Antibody variants against riboflavin kinase

This site on riboflavin kinase from Devosia riboflavina mixes basic, acidic and nonpolar side chains across helices, strands and loops. Its polar groups are comfortable in water, so an antibody that covers them has to make up for the water it displaces while fitting an uneven surface. Here a series of Fv variants is ranked against that problem. All structures and changes in binding come from computational prediction, and none is a laboratory measurement.

The target sequence is: MGIRLSGCVIHGDKRGRKLGFPTANLSIAPGVELPPDGVYSCIVWLPGQTTHHGATASVGNNPTFDDVKERRVEIYIHDFDGTLYGHELNICLLTRLRDMRRFSGLDDLTGQTERDVAQSRAMLAHHALTGLLP

The starting Fv is: VH: QVQLVQSGAEVKKPGASVKVSCKASGYTFTDYYMNWMRQAPGQGLEWMGTINPDESGTTYADKFQGRVTFTLDTSISTAYMELSRLRSDDTAVYYCAREGKYEQYFDYWGQGTLVTVSS VL: DVVMTQSPLSLPVTLGQPASISCRSSQSLLNRYGKTYLHWYLQKPGQSPQLLIYLGSNRASGVPDRFSGSGSGTDFTLKISRVEAEDVGVYYCMQALYWPYTFGQGTKLEIK

The two are predicted to dock like this:
């Protein structure tokens, strides 16, 4: 059983679209406990649907002045290219694939993102996720 | 037609801060990253960093980390660069430039803002 | 940081003759998909820089076809087939593959 989260899709970093991996950024309620920072294999339910999509998510903190608790979750939904801005998503984080790291530039970021997505797809192919509900 | 119009020249003392504005017109402001460069007198160009119009993806060159802040006011299509704890070697012309949608080139530039730091 | 080295730094040219500017990077600017993240800008006297060439060889909108860019990996060239008076200024190469983005020192083209 993974870690269940929900959040509203907010504006995200348009660099994901430049890289071929458009992402949805989720605003997570402040009281919600998040797992350790990292990149995760996950599944997501689109608004009003009970079937899921595979996804790859990053979980990270944005520093603020006196508060390091601002949380965000960025999700690339596999094989999906629609827009969900302003809608609520339900997700389940399954397997942590790696730690967050710095990148030396766009090529480094793109290469790592491709590997993350490939690992996420492979992990999801091993799970019996049929019939799992939001 | 795309235009980037910057605020006027500034004279500052060491230790002060400066905030340069860059007003965009002729395109959808939130569709393009804004970049900041500077050029010291008689010198070449130096990249200072970039800001995502959604305010979630700011990258500063390490040299300026901790001294520079980029912000936006999307209601008036304006980008801002604030540089603090000014030194005499911060004397330069500061430029804003729009990043092309896909390939990290700067297709339109502001006219530049001279910031002079002297005692 | 990636070091961008231009030569020559000063380029006096007779009107109507060709000009060639070299740019070398300390690291390859070819990404894993074969794109070259090298751009060229011109700063005319008293003006802001303007984009000339992007991704090594593509002319920006409105740039005359007498300008051409070439090269790969670490060595790049900007050529002007016939220099006109309006071509006077300082030419900069810039790499955009690695953060921070970095510029060459500039090449000042003048009519002699």
């Amino acid at each position: 059983m993974g870690i269940r989260l929900s959040g509203c899709v907010i504006h995200g970093d348009k660099r994901g679209r430049k890289l071929g991996f458009p992402t949805a950024n989720l605003s997570i309620a402040p009281g919600v406990e998040l797992p350790p920072d990292g990149v995760y294999s996950c599944i997501v339910w689109l608004p009003g649907q009970t079937t899921h999509h595979g996804a790859t998510a990053s979980v990270g903190n944005n520093p603020t002045f006196d508060d390091v608790k601002e949380r965000r979750v960025e999700i690339y939904i596999h094989d999906f290219d629609g827009t969900l801005y302003g809608h609520e998503l339900n997700i389940c984080l399954l397997t942590r694939l790696r730690d967050m790291r710095r990148f030396s530039g766009l090529d480094d970021l793109t290469g790592q993102t491709e590997r993350d997505v490939a690992q996420s797809r492979a992990m999801l192919a091993h799970h019996a996720l049929t019939g799992l509900l939001p | 037609q795309v235009q980037l119009v910057q605020s006027g020249a500034e004279v500052k003392k060491p230790g002060a801060s400066v905030k340069v504005s860059c007003k965009a017109s002729g395109y959808t402001f939130t569709d393009y990253y804004m970049n900041w460069m500077r050029q010291a007198p008689g010198q070449g160009l130096e990249w200072m960093g970039t800001i995502n119009p959604d305010e979630s993806g700011t990258t500063y060159a390490d040299k300026f980390q901790g001294r520079v802040t980029f912000t936006l006011d999307t209601s008036i299509s304006t980008a801002y660069m604030e540089l603090s704890r000014l030194r005499s070697d911060d004397t330069a012309v500061y430029y804003c430039a729009r990043e092309g949608k896909y390939e990290q080139y700067f297709d339109y530039w502001g006219q530049g803002t001279l910031v002079t730091v002297s005692s | 940081d990636v070091v961008m080295t231009q030569s020559p730094l000063s380029l006096p040219v007779t009107l109507g003759q060709p000009a060639s500017i070299s740019c070398r990077s300390s690291q390859s600017l070819l990404n894993r998909y074969g794109k070259t993240y090298l751009h060229w800008y011109l700063q005319k006297p008293g003006q802001s820089p303007q984009l000339l060439i992007y991704l090594g060889s593509n002319r920006a909108s409105g740039v005359p076809d007498r300008f051409s860019g070439s090269g790969s990996g670490t060595d790049f060239t900007l050529k002007i087939s016939r220099v006109e008076a309006e071509d006077v200024g300082v030419y900069y190469c810039m790499q955009a593959l690695y953060w921070p983005y970095t510029f060459g020192q500039g090449t000042k083209l003048e009519i002699k």

H: and L: mark the antibody's heavy and light chains, and target residues have no prefix. Numbering runs sequentially along each chain and follows no antibody scheme. Each step makes one substitution in the parent, the best design up to that point.

The first step, L:N31V in CDR-L1, is predicted to destabilize the complex. Valine replaces a polar amide with a branched hydrocarbon, but neither the start nor this variant settles into a reliable position on the target, so there are no contacts to explain the loss. The start remains the parent.

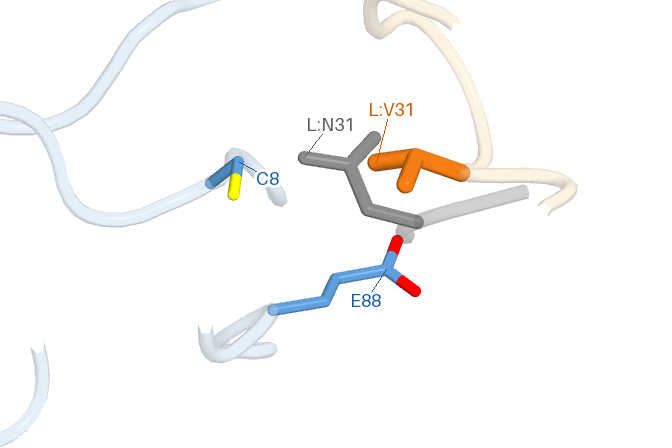
L:N31V is shown near target C8 and E88, with the old binder laid onto the new pose, the old side chain gray, the new one orange and target residues blue. The close-ups each come from a single predicted structure, whose polar contacts are dashed; the discussion ignores those that don't recur across predictions.

An aromatic ring at the same position, L:N31F, is also predicted to be destabilizing and is dropped. The docking is still uncertain, so we can say only that neither of these hydrophobic side chains improves on asparagine.

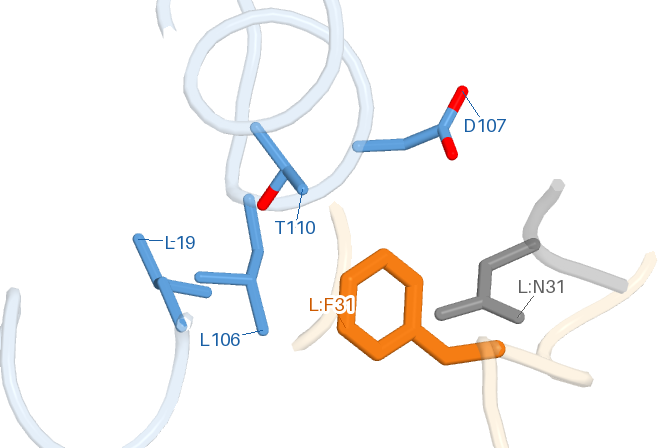
L:N31F is shown with target L19, L106, D107 and T110.

L:N31H is predicted to stabilize the complex greatly. The Fv now takes a well-defined position, with the histidine lying against L106, D107 and T110 on a target helix and hydrogen bonding to T110. Imidazole offers both a flat face and polar nitrogens. That combination probably matters, since valine and phenylalanine cannot make the bond and asparagine has less surface for packing. This variant becomes the parent.

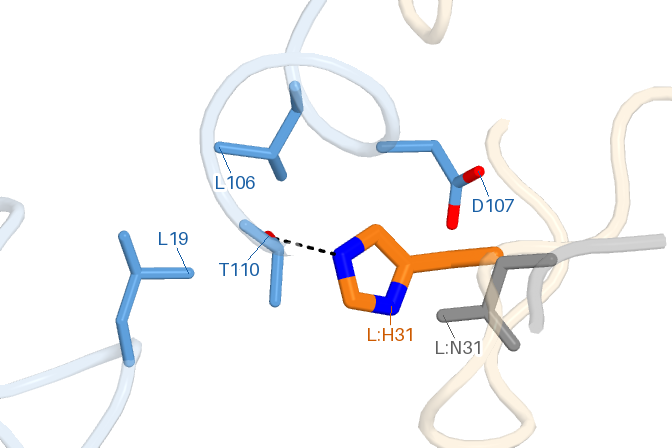
L:N31H is shown with target L19, L106, D107 and T110.

In CDR-L3, L:L97Y brings a large predicted destabilization. The parent's leucine rests against D107 while its backbone hydrogen bonds to the backbone of L106. With tyrosine, no dependable arrangement emerges. A main-chain bond requires a close approach, which the larger ring may obstruct. Leucine stays.

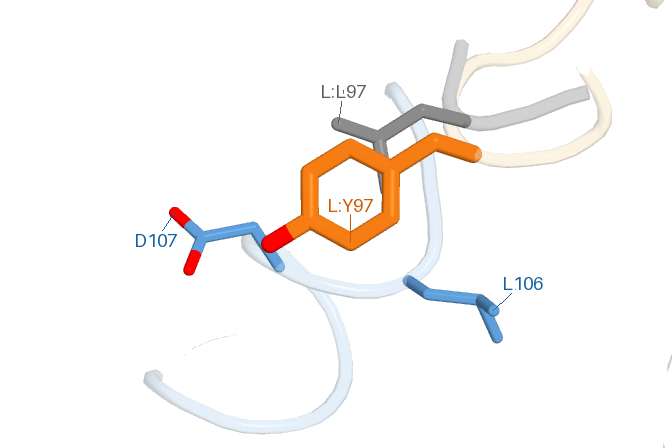
L:L97Y appears beside target L106 and D107.

Next door, L:Y98L is predicted to destabilize the complex severely and is set aside. The tyrosine lies against S104 in a target loop, whereas the leucine variant cannot be placed with confidence. A branched aliphatic group may be a poor replacement for the broad face of the ring.

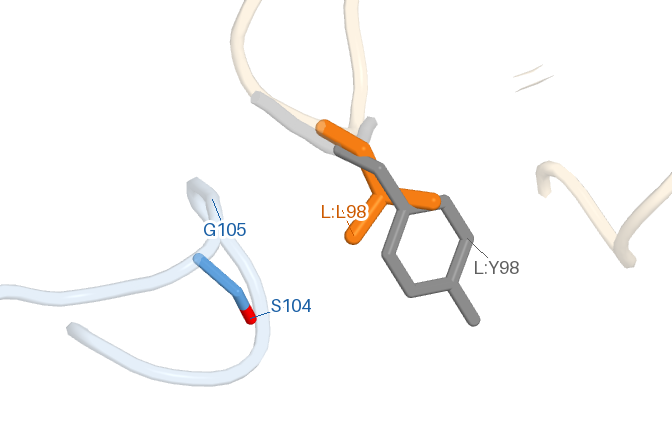
L:Y98L appears beside target S104 and G105.

H:T50R, in CDR-H2, leaves predicted stability essentially unchanged. Threonine makes no consistent target contact, and arginine brings its positive charge near that of R15. The Fv shifts, gaining a salt bridge from H:D31 to K14, a hydrogen bond from H:D54 to H11 and a backbone hydrogen bond from H:E55 to R72, while losing the one from H:Y102 to K18. Repulsion from R15 plausibly offsets the gains, and the parent is retained.

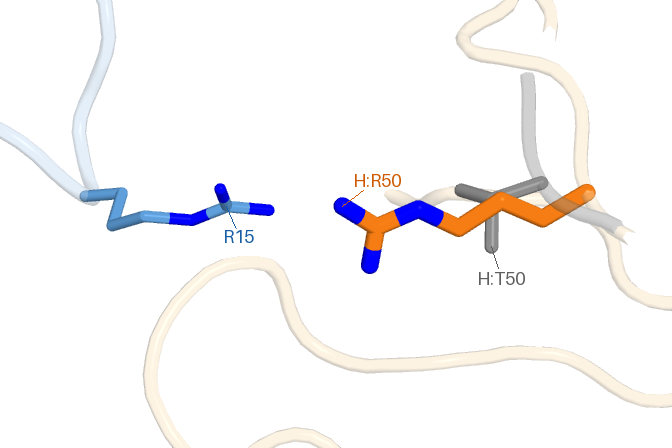
H:T50R is drawn with target R15.

Back in CDR-L3, L:Y98G is predicted to be strongly destabilizing. Glycine removes the ring that meets S104 and makes the backbone more flexible, and the binding mode again becomes uncertain. Since leucine also fares badly, the tyrosine's particular shape or chemistry seems important, perhaps partly for supporting its own loop. It stays in place.

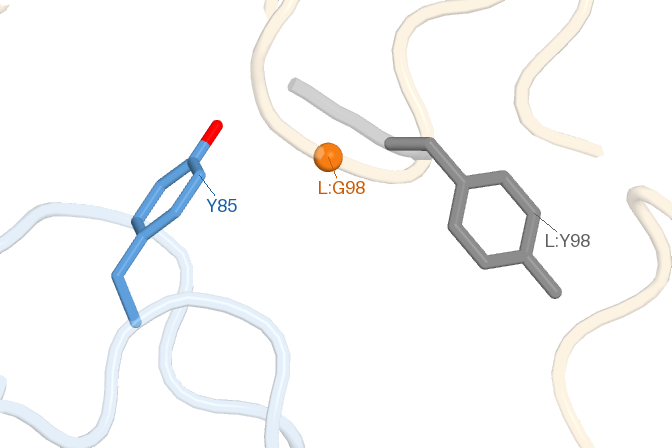
L:Y98G is drawn with target Y85, the old binder laid onto the new pose.

H:T50Y is predicted to stabilize the complex. Where threonine has no steady partner, tyrosine reaches R15 and hydrogen bonds to it. The surrounding changes match those seen with arginine: H:D31, H:D54 and H:E55 engage K14, H11 and R72, and H:Y102 loses its backbone bond to K18. The advantage therefore probably lies in meeting R15 with a neutral hydroxyl instead of another positive charge. The substitution is carried forward alongside L:N31H.

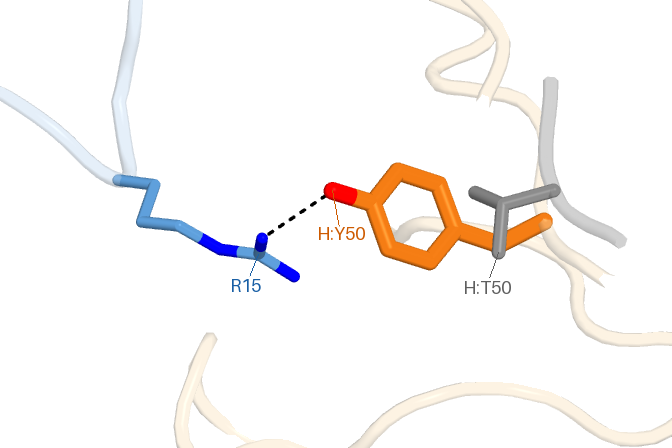
H:T50Y is drawn with target R15.

With L:L97W, the prediction is a sharp destabilization, so the parent stands. Leucine's packing against D107 and its backbone bond to L106 give way to a poorly defined complex. Tryptophan thus echoes tyrosine, supporting the inference that this position has little room for a bulky aromatic.

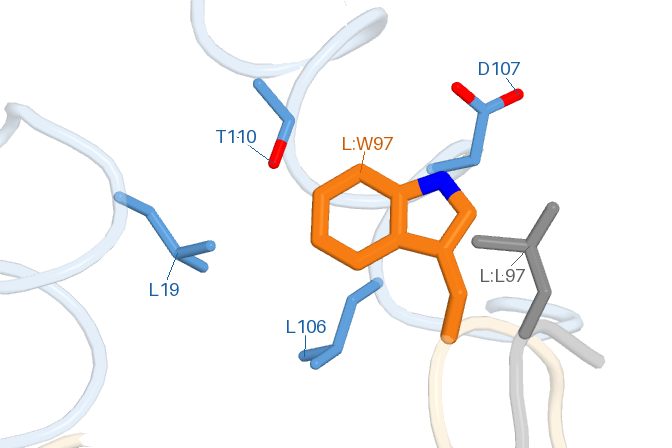
L:L97W is shown with target L19, L106, D107 and T110.

In CDR-H3, H:K101S is predicted neither to stabilize nor to destabilize the complex appreciably. Lysine only grazes K18, and so does serine. Elsewhere, the hydrogen bond from H:D54 to H11 and the packing of L:Y98 against S104 disappear, and H:E55 approaches the similarly charged E70. Removing the positive charge brings no net benefit here, and serine is not kept.

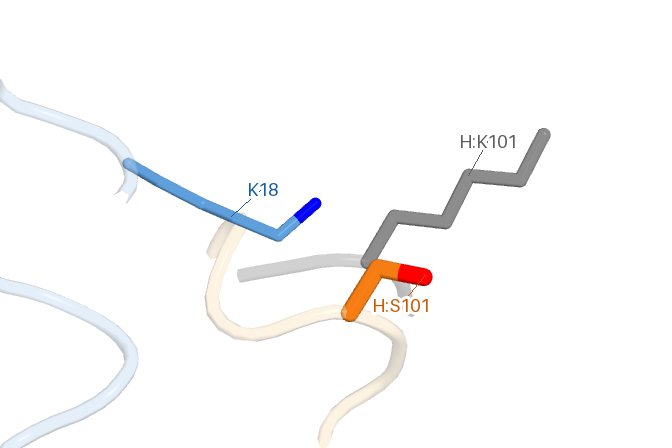
H:K101S appears beside target K18.

Reversing the charge with H:K101D is predicted to stabilize the complex slightly. A glancing contact with K18 becomes a salt bridge, which neither lysine nor serine can form. The gain may be small because ion pairs at a surface compete with water, and because K18 already has a partner in H:E103. The aspartate joins the parent.

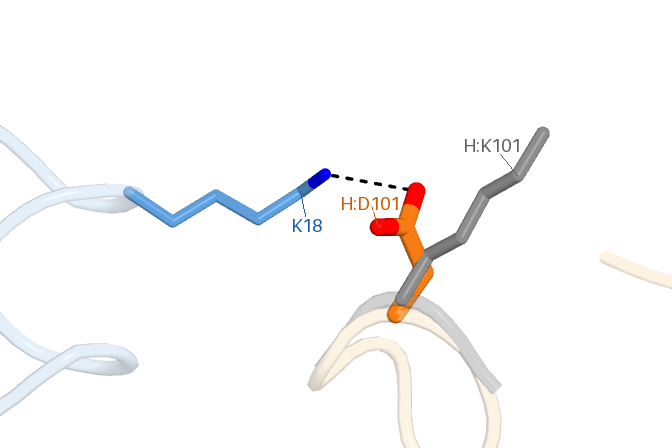
H:K101D appears beside target K18.

L:R32H, in CDR-L1, is predicted to destabilize the complex. Arginine lies along D107, T110 and G111 and forms salt bridges with D107 and E114, despite the nearby positive charge of R115. Histidine keeps the backbone hydrogen bond to D107 and still packs against the helix, but offers the two acids hydrogen bonds in place of salt bridges. That is a likely cost, though the heavy chain also adjusts: among other changes, H:E103 loses its hold on K18 and H:S56 gains a bond to the backbone of P63. Arginine is retained.

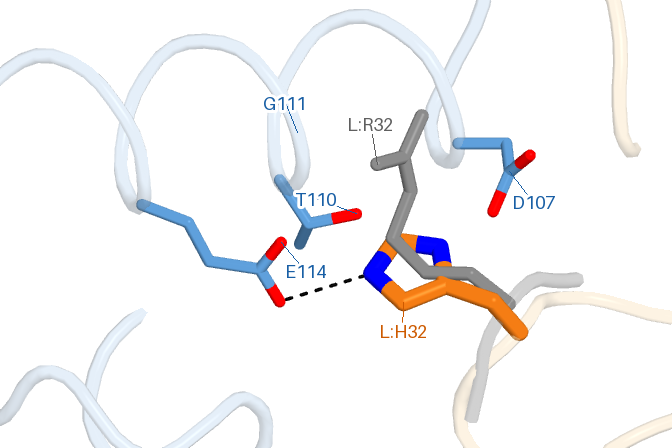
L:R32H is shown with target D107, T110, G111 and E114.

Predicted stability is about the same after H:D54Y in CDR-H2. The aspartate rests against H11, while tyrosine covers both H11 and G12 and makes a backbone hydrogen bond to H11. H:E55 also meets H11, and H:T69 meets F65. Against this, H:E55 comes near the negative charge of D13 and L:Y98 leaves S104. These effects may cancel, and the parent is unchanged.

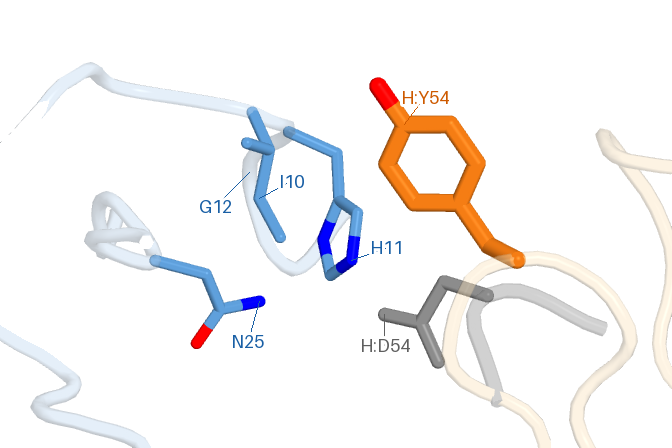
H:D54Y is drawn with target I10, H11, G12 and N25.

L:R32P is predicted to destabilize the complex greatly and is discarded. Of arginine's interactions, only packing against D107 survives. Proline has no charge for the salt bridges and no backbone NH, and it constrains the loop, which may explain why it loses the backbone bond that histidine preserves. The salt bridges from H:D31 to K14 and H:E103 to K18 also go, and new packing by H:Y50, H:T69 and L:L97 apparently cannot compensate.

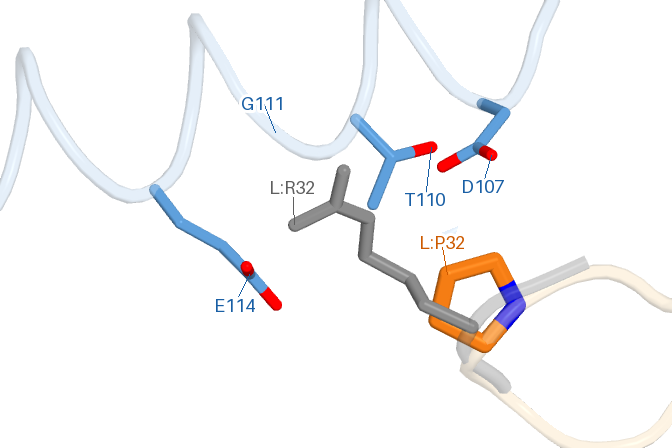
L:R32P is shown with target D107, T110, G111 and E114.

The best design of the series carries L:N31H, H:T50Y and H:K101D. It has a confidently modelled interface and is predicted to form a far more stable complex than the start.

Its sequence is: VH: QVQLVQSGAEVKKPGASVKVSCKASGYTFTDYYMNWMRQAPGQGLEWMGYINPDESGTTYADKFQGRVTFTLDTSISTAYMELSRLRSDDTAVYYCAREGDYEQYFDYWGQGTLVTVSS VL: DVVMTQSPLSLPVTLGQPASISCRSSQSLLHRYGKTYLHWYLQKPGQSPQLLIYLGSNRASGVPDRFSGSGSGTDFTLKISRVEAEDVGVYYCMQALYWPYTFGQGTKLEIK

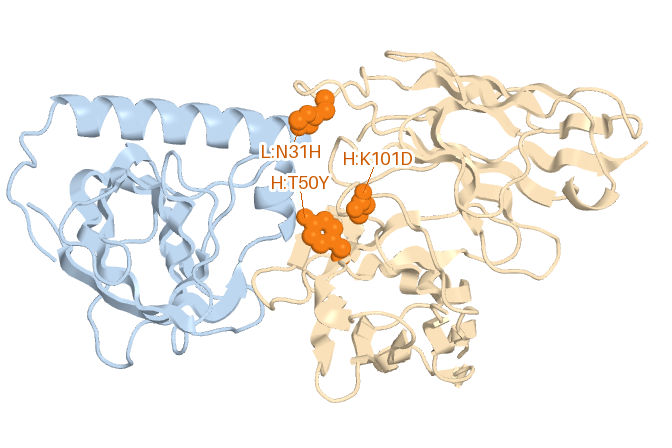
The whole final complex is shown with the target pale blue, the binder pale orange and the side chains that differ from the start as orange spheres.

The predictions favor a light chain fitted closely to the target from F103 to E114. That means a small, hydrogen-bonding ring at L:H31 for T110, a long positive side chain at L:R32 for D107 and E114, and the existing L:L97 and L:Y98 in CDR-L3. In that loop, L:L97 and the untested L:W99 bond backbone to backbone with L106 and S104. On the heavy chain, they favor partners for the target's basic residues: a long, neutral hydrogen-bonding side chain at H:Y50 for R15 and, more modestly, an acid at H:D101 for K18. H:D31 and H:E103 add modelled salt bridges to K14 and K18, though neither is varied here.

The same predictions argue against purely hydrophobic replacements for L:H31, bulky aromatics in place of L:L97, removing the ring of L:Y98, and exchanging L:R32 for histidine or especially proline. A positive charge facing R15 or a larger side chain against H11 adds contacts without any clear gain in predicted stability.